# Antibody mutations against ribosomal protein uL23

The target is large ribosomal subunit protein uL23 from Thermoprotei.

Target sequence: MSSPIRRFVLTEKALMLAERENKITLIVDRSATKKTIKDEVERLYGVKVSYVNTMITPRGEKKAVVKLAPEHNAFDLLSRLGLL

Starting antibody Fv, numbered sequentially along its heavy (H:) and light (L:) chains: VH: QVQLVQSGAEVKKPGASVKVSCKASGYSFTNDAVHWVRQAPGQGLEWMGYIITFISLLKYNEKFKGKATMTSDTSASTAYMELSSLRSDDTAVYYCARLNLDTEDTEDYWGQGTTVTVSS VL: DIVMTQSPSTLSASVGDRVTITCKASQSVSKYLAWYQQKPGKAPKLLISDASTLQSGVPSRFSGSGSGTEFTLTISSLQPDDFATYFCQQHYSSPRTFGQGTKLEIK

This is the structural model for those sequences.
């Protein structure tokens, strides 16, 4: 797969971020940069991204928290993708 | 195994209310959306909305705002839908469902349906 | 609301036939279309998501195609178990909406 996005994180914390802060949470390739994550989210899902924060989890995976631009709603996106 | 078990059939008079329950087992209820879908006799399916129980997030189809009230009890792994001011055209089968279309488990789960009949 | 219109409303066919059911959306839903099968007295069962993704446990004779406003469900060789009512559902925007259904009957 050419996409750096591996899966969505749908934990209670991730859903609270989506509801309260308009953020989606992803697991991405370790090599992915904030720019490549932003570009791919915008391309695949047809949204605009304000910013991306990344971190390495205790399991060694790269997690991205992606703030959507205010004209988009994170829960609407998750519903469209069939994740809810 | 994942199951959604709904409360039994109800016969009601116009103006009454009914509360349908949907008990989940065999999976972690805390992060699931529970959807409600109705099917009137001889008609197709209508999506009514969903509830995500542990964050108390609700989304209603606007058609059913004021008619339906979705609630939940996470400690009992049970979702509820209350229909108010019943009319004869509320006669339908009401389903609860997990409609996650893009999960690693890849299966949707539906309750068996609850028939609500509203007649004078 | 996005209106989903299925054709035909009823389809008569024999075991072994290739059948096609069409679903049209009143506006683009991209690929976000699902197909459900429903037998009398039973809850619907998801067959296909995202226009063409076959769900686990669904026989390979089922396939879906399309994007935007026009979608098809195809059964390549009809089996006795396939006589049911079929619904499309868009999940692109709220509210999710279903087509009116196509009843597939034995000829």
């Amino acid at each position: 797969m050419s996409s750096p996005i591996r899966r969505f994180v749908l934990t209670e914390k991730a859903l609270m971020l989506a509801e309260r802060e308009n953020k989606i949470t992803l697991i991405v390739d370790r090599s992915a940069t904030k720019k490549t994550i932003k570009d791919e989210v915008e391309r695949l899902y047809g949204v605009k991204v304000s910013y991306v924060n990344t971190m390495i989890t205790p399991r060694g995976e790269k997690k991205a928290v992606v703030k959507l631009a205010p004209e988009h709603n994170a829960f609407d996106l998750l519903s469209r993708l069939g994740l809810l | 195994q994942v199951q959604l078990v709904q409360s039994g059939a109800e016969v009601k008079k116009p103006g009454a209310s009914v509360k349908v329950s949907c008990k989940a087992s065999g999976y972690s209820f805390t992060n699931d959306a529970v959807h409600w879908v109705r099917q009137a006799p001889g008609q197709g399916l209508e999506w009514m909305g969903y509830i995500i129980t542990f964050i108390s997030l609700l989304k209603y189809n606007e058609k059913f705002k004021g008619k339906a009230t979705m609630t939940s009890d996470t400690s009992a792994s049970t979702a509820y839908m209350e229909l108010s001011s019943l009319r004869s055209d509320d006669t339908a089968v009401y389903y609860c469902a997990r409609l996650n279309l893009d999960t690693e488990d890849t299966e949707d789960y539906w309750g068996q349906g609850t028939t609500v009949t509203v007649s004078s | 609301d996005i209106v989903m219109t299925q054709s035909p409303s009823t389809l008569s066919a024999s075991v072994g036939d290739r059948v096609t059911i069409t679903c049209k959306a009143s506006q683009s839903v991209s690929k976000y279309l699902a197909w459900y099968q429903q037998k009398p007295g039973k809850a619907p069962k998801l067959l296909i998501s995202d226009a063409s993704t076959l769900q686990s446990g669904v026989p390979s004779r089922f396939s879906g195609s399309g994007s935007g406003t026009e979608f098809t469900l195809t059964i390549s060789s009809l089996q006795p178990d396939d006589f049911a009512t079929y619904f499309c559902q868009q999940h692109y925007s709220s509210p999710r909406t279903f087509g009116q259904g196509t009843k597939l009957e034995i000829k």

All structures and binding changes here are computed from predicted interfaces, not measured.

## Round 1

H:Tyr50 grazes target Phe75, Ser79 and Leu84, while H:Ile52 rests against Phe75 and Leu84. What happens if we mutate H:Tyr50 to Asn and H:Ile52 to Met?

Prediction: The modelled interaction gets much weaker, so the starting design remains our template, the best so far. No reliable pose emerges. Losing a ring and a branched side chain may spoil the fit to this hydrophobic patch, though their effects cannot be separated.

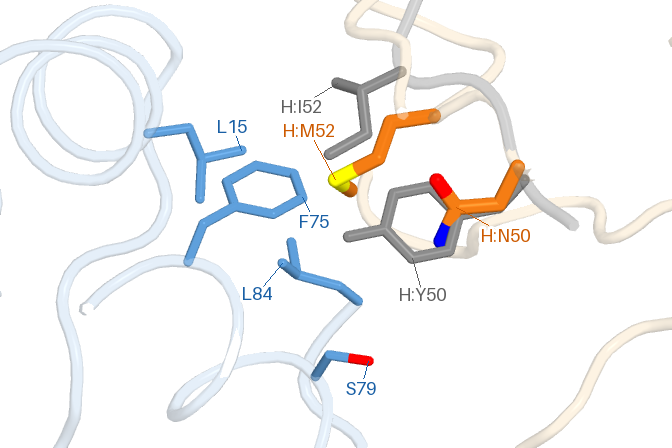
H:Tyr50 to Asn and H:Ile52 to Met near target Phe75, Ser79 and Leu84, with old side chains gray, new ones orange and target residues blue. Each close-up shows one of several predicted models, with close polar atoms joined by dashes; a bond that most other predictions lack is treated as absent in the text.

## Round 2

H:Ala33 lies against Leu84, the target's last residue. What does the extra bulk of H:Ala33 to Val do?

Prediction: The variant performs about the same in silico, and the template keeps alanine. Valine meets the same leucine, suggesting that its extra methyl groups fit but add little here.

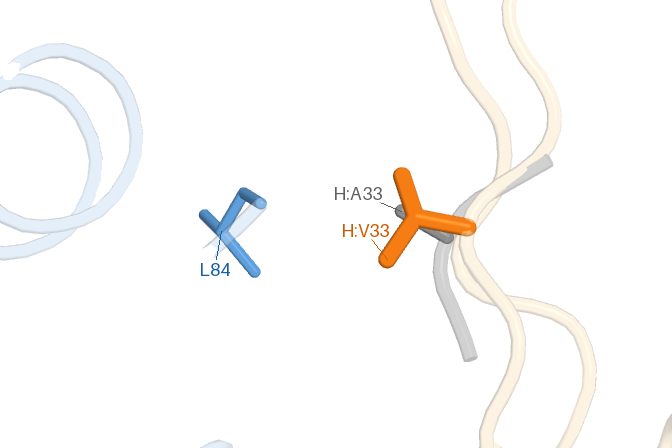
H:Ala33 to Val beside target Leu84.

## Round 3

H:Leu57 contacts target Glu19 and Phe75, and H:Leu101 sits against target Gly82, their backbones hydrogen-bonded. How does H:Leu57 to Phe fare alongside H:Leu101 to Asp?

Prediction: The pair is strongly disfavored by the calculation and is dropped. The model cannot place this binder with confidence. The ring might crowd the target, or aspartate might bury a charge without a partner.

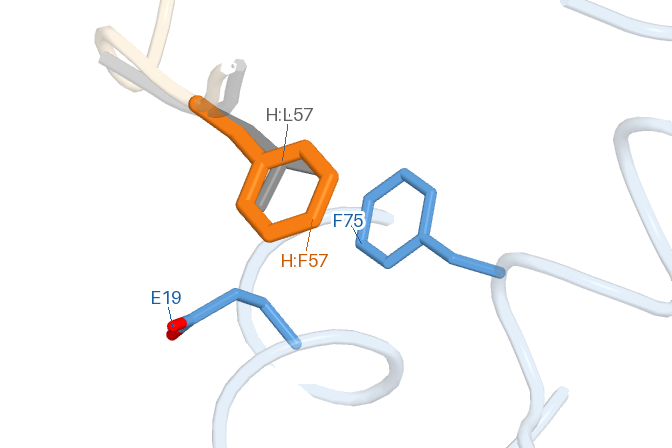
H:Leu57 to Phe, overlaid on the template's pose near target Glu19 and Phe75.

## Round 4

H:His35 touches target Leu84 and hydrogen-bonds to its backbone, while L:Tyr32 leans on target Arg80 and Leu81. What follows from H:His35 to Gln with L:Tyr32 to Glu?

Prediction: This design is predicted to bind far more weakly, and the template stands. Its pose is uncertain. Glutamate near an arginine looks attractive, but may not replace a ring's broad packing surface; the glutamine could also be responsible.

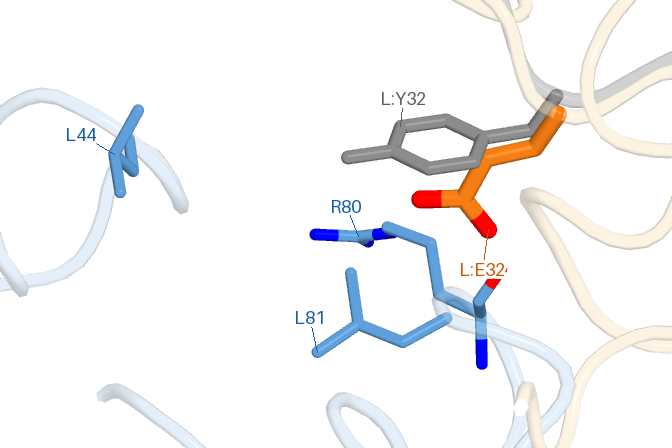
L:Tyr32 to Glu on the template's pose, with target Leu44, Arg80 and Leu81.

## Round 5

L:Tyr92 lies against target Arg80 and hydrogen-bonds to it through its own backbone. What would you expect from L:Tyr92 to Arg?

Prediction: It underperforms badly in silico and is set aside, with no dependable structure. Arginine could in principle keep the backbone bond, so the likelier trouble is trading aromatic packing for two neighboring positive charges.

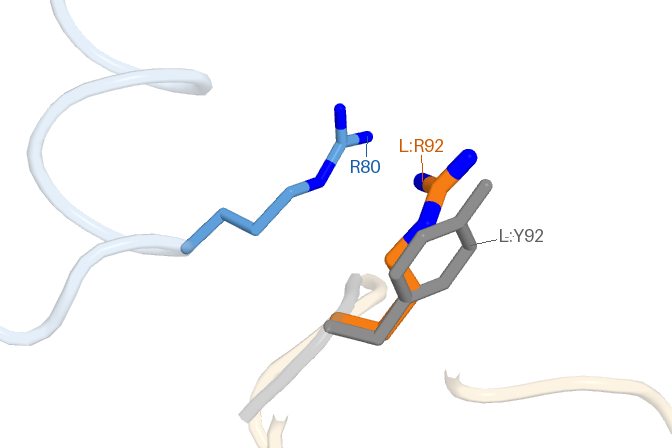
L:Tyr92 to Arg, superimposed on the template beside target Arg80.

## Round 6

H:Asn100, in the third heavy-chain binding loop, only brushes target Gly82 and Leu83. How does the design respond to H:Asn100 to Met?

Prediction: It is predicted to bind far worse, so asparagine stays. The variant has no trustworthy pose, and the light original contacts do not explain so large a loss. Perhaps asparagine helps shape the loop.

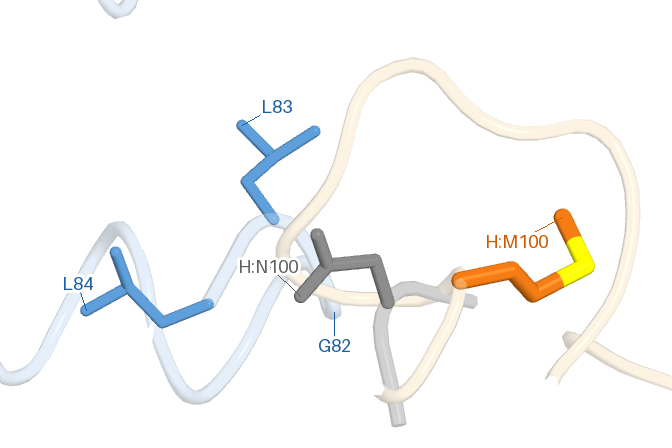
H:Asn100 to Met on the template's pose, near target Gly82, Leu83 and Leu84.

## Round 7

H:Asn31 hydrogen-bonds to the backbone of target Leu10 and touches Leu15, while H:Phe54 rests on target Glu12. Where do H:Asn31 to Tyr and H:Phe54 to His take us?

Prediction: The modelled interaction becomes far weaker, and neither mutation is kept. No new contacts can be assigned reliably. A rigid ring may fit poorly at H:31, or the more polar histidine may pack less well than phenylalanine.

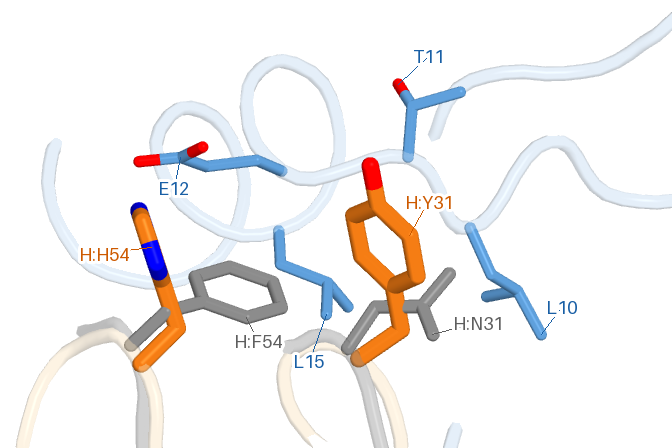
H:Asn31 to Tyr and H:Phe54 to His, overlaid on the template near target Leu10, Glu12 and Leu15.

## Round 8

The template still has H:Asn31 engaging target Leu10 and Leu15. What about H:Asn31 to Val alone?

Prediction: The calculation heavily disfavors it, leaving the template unchanged. No convincing pose is found. Short, branched and nonpolar, valine may be a poor neighbor for the target's polar backbone.

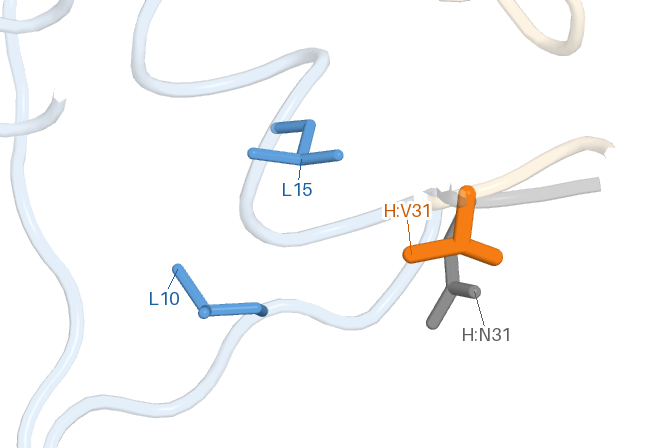
H:Asn31 to Val on the template's pose, beside target Leu10 and Leu15.

## Round 9

Take H:Asn31 again, with its hold on target Leu10 and Leu15, and add H:Leu58, which has no lasting target contact. What comes of H:Asn31 to Arg with H:Leu58 to Ala?

Prediction: This variant outperforms the template in silico and replaces it. H:Arg31 only skims target Leu10, without the hydrogen bond, and H:His35 loses its bond to target Leu84. However, H:Lys59 gains a salt bridge to target Glu19 and packing against Phe75.

The bond at H:31 therefore seems dispensable here. Alanine may let the neighboring lysine settle onto the target, or flexible, polar arginine may permit a shift in pose. Neither mutation can take sole credit.

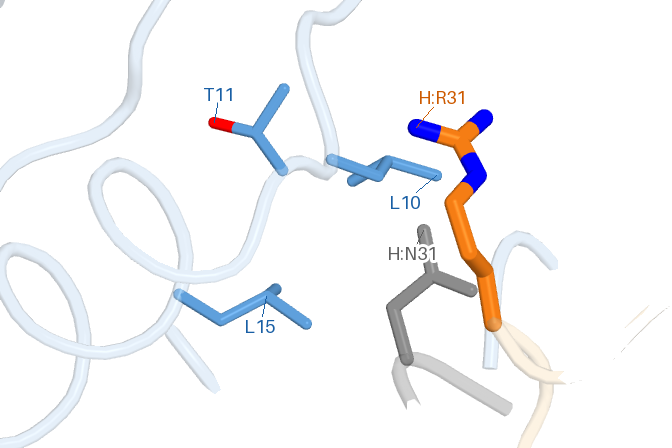
H:Asn31 to Arg near target Leu10, Thr11 and Leu15.

## Round 10

In the new template, H:Leu101 shares a backbone hydrogen bond with target Gly82, and L:Tyr92 keeps its bond and packing with target Arg80. What if we combine H:Leu101 to Phe with L:Tyr92 to Arg?

Prediction: The combination is predicted to bind much more weakly and is discarded, its pose unresolved. The light-chain mutation alone causes a large loss in round 5, so we learn little about phenylalanine.

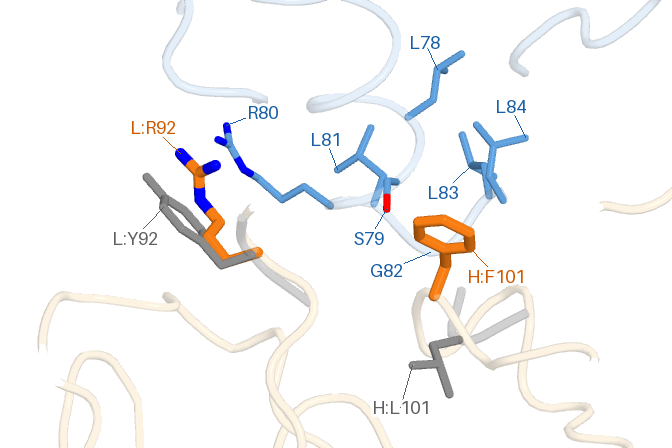
H:Leu101 to Phe and L:Tyr92 to Arg, overlaid on the template along target Leu78 through Leu84.

## Round 11

The hydrogen bond between H:Leu101 and target Gly82 uses only backbone atoms. What is the effect of removing the side chain, with H:Leu101 to Gly?

Prediction: The design underperforms by a wide margin in silico, and leucine is retained. The model settles on no clear pose. Glycine has the atoms for the bond, but its flexibility may loosen the loop that positions them.

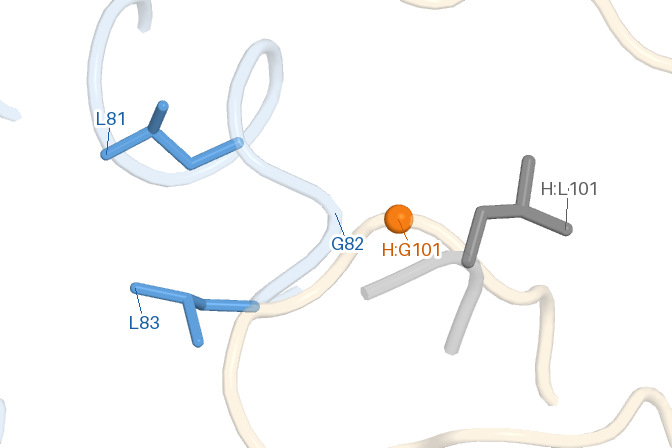
H:Leu101 to Gly on the template's pose, with target Leu81, Gly82 and Leu83.

## Round 12

H:Ser28 makes no consistent target contact, and H:Ala33 now scarcely reaches target Leu84. How do H:Ser28 to Thr and H:Ala33 to Val perform together?

Prediction: The design is predicted to bind more tightly, and both mutations enter the template. H:Val33 nestles against Leu84, while H:Thr28 finds no steady partner. Valine, neutral in round 2, may now fill a gap opened in round 9, although an indirect contribution from threonine remains possible.

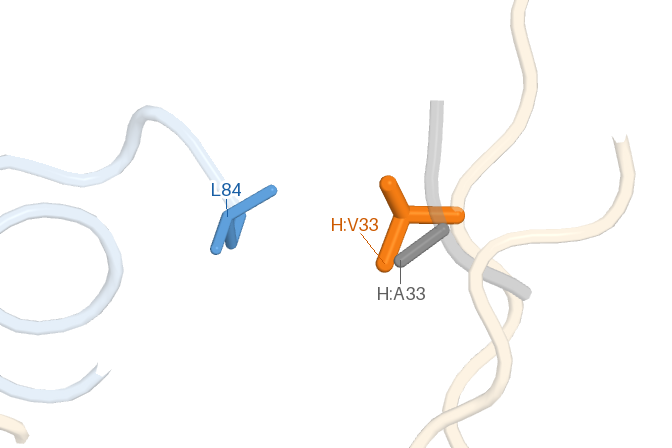
H:Ala33 to Val next to target Leu84.

## Round 13

H:Asp102 lightly contacts target Gly82 and Leu83, and L:Tyr32 still sits against target Arg80 and Leu81. What do you make of H:Asp102 to Tyr with L:Tyr32 to Arg?

Prediction: The modelled interaction weakens sharply, so the template holds. With no reliable pose, we can only infer causes: repulsion from Arg80, lost aromatic packing, or crowding at H:102. Neither charge has fared well at L:32, but each comes with a second mutation.

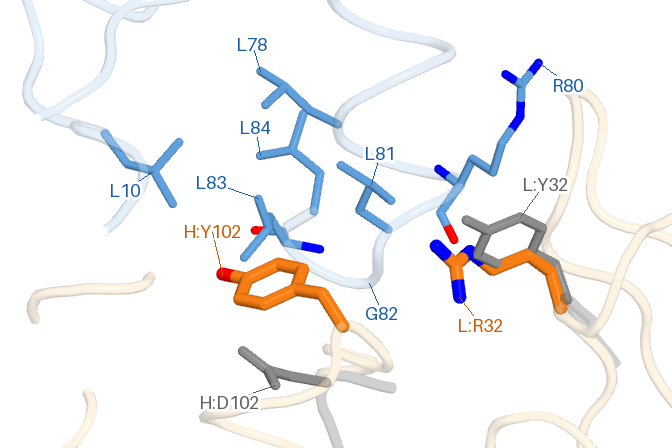
H:Asp102 to Tyr and L:Tyr32 to Arg, superimposed on the template near target Leu10 and Arg80 through Leu84.

## Round 14

H:Leu57 lies across target Glu19 and Phe75, while H:Asn100 just grazes target Gly82. What results from H:Leu57 to Gly plus H:Asn100 to Met?

Prediction: The pair is strongly disfavored by the calculation and goes no further. Its placement is uncertain. Glycine removes a packing side chain, but methionine alone is costly in round 6 and could account for this result.

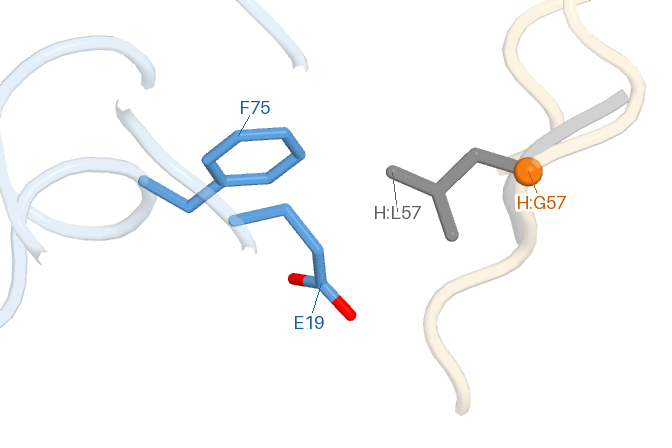
H:Leu57 to Gly on the template's pose, facing target Glu19 and Phe75.

## Round 15

L:His91 hydrogen-bonds to the backbone of target Arg80. How does L:His91 to Arg compare?

Prediction: It is predicted to bind better and becomes the template. L:Arg91 gives up that bond and only brushes target Ser79 and Arg80. Elsewhere, H:Arg31 gains a hydrogen bond to the backbone of target Leu10, and H:Leu99 comes to rest on target Leu84. The local contacts do not explain the gain, which may reflect a shift in how the whole antibody sits.

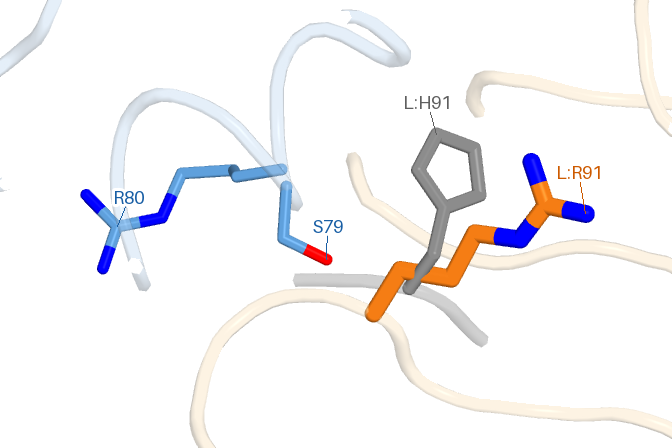
L:His91 to Arg beside target Ser79 and Arg80.

## What the target wants

The best design overall comes from round 15 and is predicted to bind far more tightly than the start. It carries H:Ser28 to Thr, H:Asn31 to Arg, H:Ala33 to Val, H:Leu58 to Ala and L:His91 to Arg.

Final sequence: VH: QVQLVQSGAEVKKPGASVKVSCKASGYTFTRDVVHWVRQAPGQGLEWMGYIITFISLAKYNEKFKGKATMTSDTSASTAYMELSSLRSDDTAVYYCARLNLDTEDTEDYWGQGTTVTVSS VL: DIVMTQSPSTLSASVGDRVTITCKASQSVSKYLAWYQQKPGKAPKLLISDASTLQSGVPSRFSGSGSGTEFTLTISSLQPDDFATYFCQQRYSSPRTFGQGTKLEIK

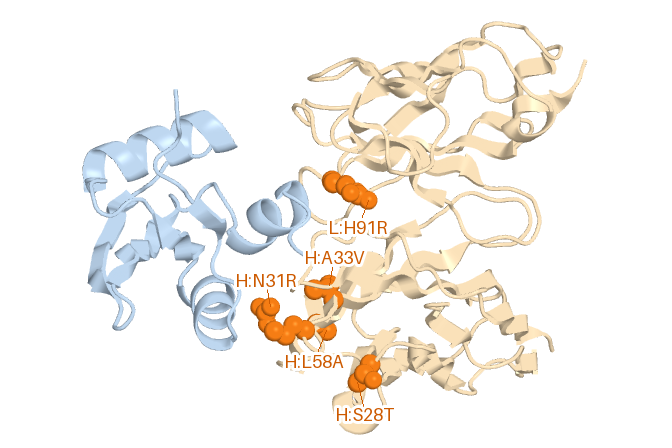
The final complex, with the target pale blue, the binder pale orange and side chains that differ from the start as orange spheres.

In this confidently modelled interface, the predictions favor hydrophobic cover for the target's tail and nearby helices. H:Val33, H:Tyr50, H:Ile52 and H:Leu99 surround target Leu84. H:Ile52, H:Phe54 and H:Ile55 meet target Leu15, H:Leu57 covers target Phe75, and H:Leu101 now rests on target Leu10.

Polar contacts complete the fit. Positive H:Lys59 pairs with target Glu19, and the long, polar H:Arg31 reaches the backbone of target Leu10. L:Arg96 hydrogen-bonds to target Ser79 and Leu84, as the backbone of L:Ser94 does to target Asp76.

Around target Arg80, the predictions favor keeping the aromatic rings of L:Tyr32 and L:Tyr92, with arginine preferred to histidine at L:91. The clearest choices to avoid, each disfavored on its own, are arginine at L:92, valine at H:31, methionine at H:100 and glycine at H:101. Charges at L:32 and replacements at H:50, H:52, H:54 and H:57 also look risky, though that evidence comes only from paired mutations.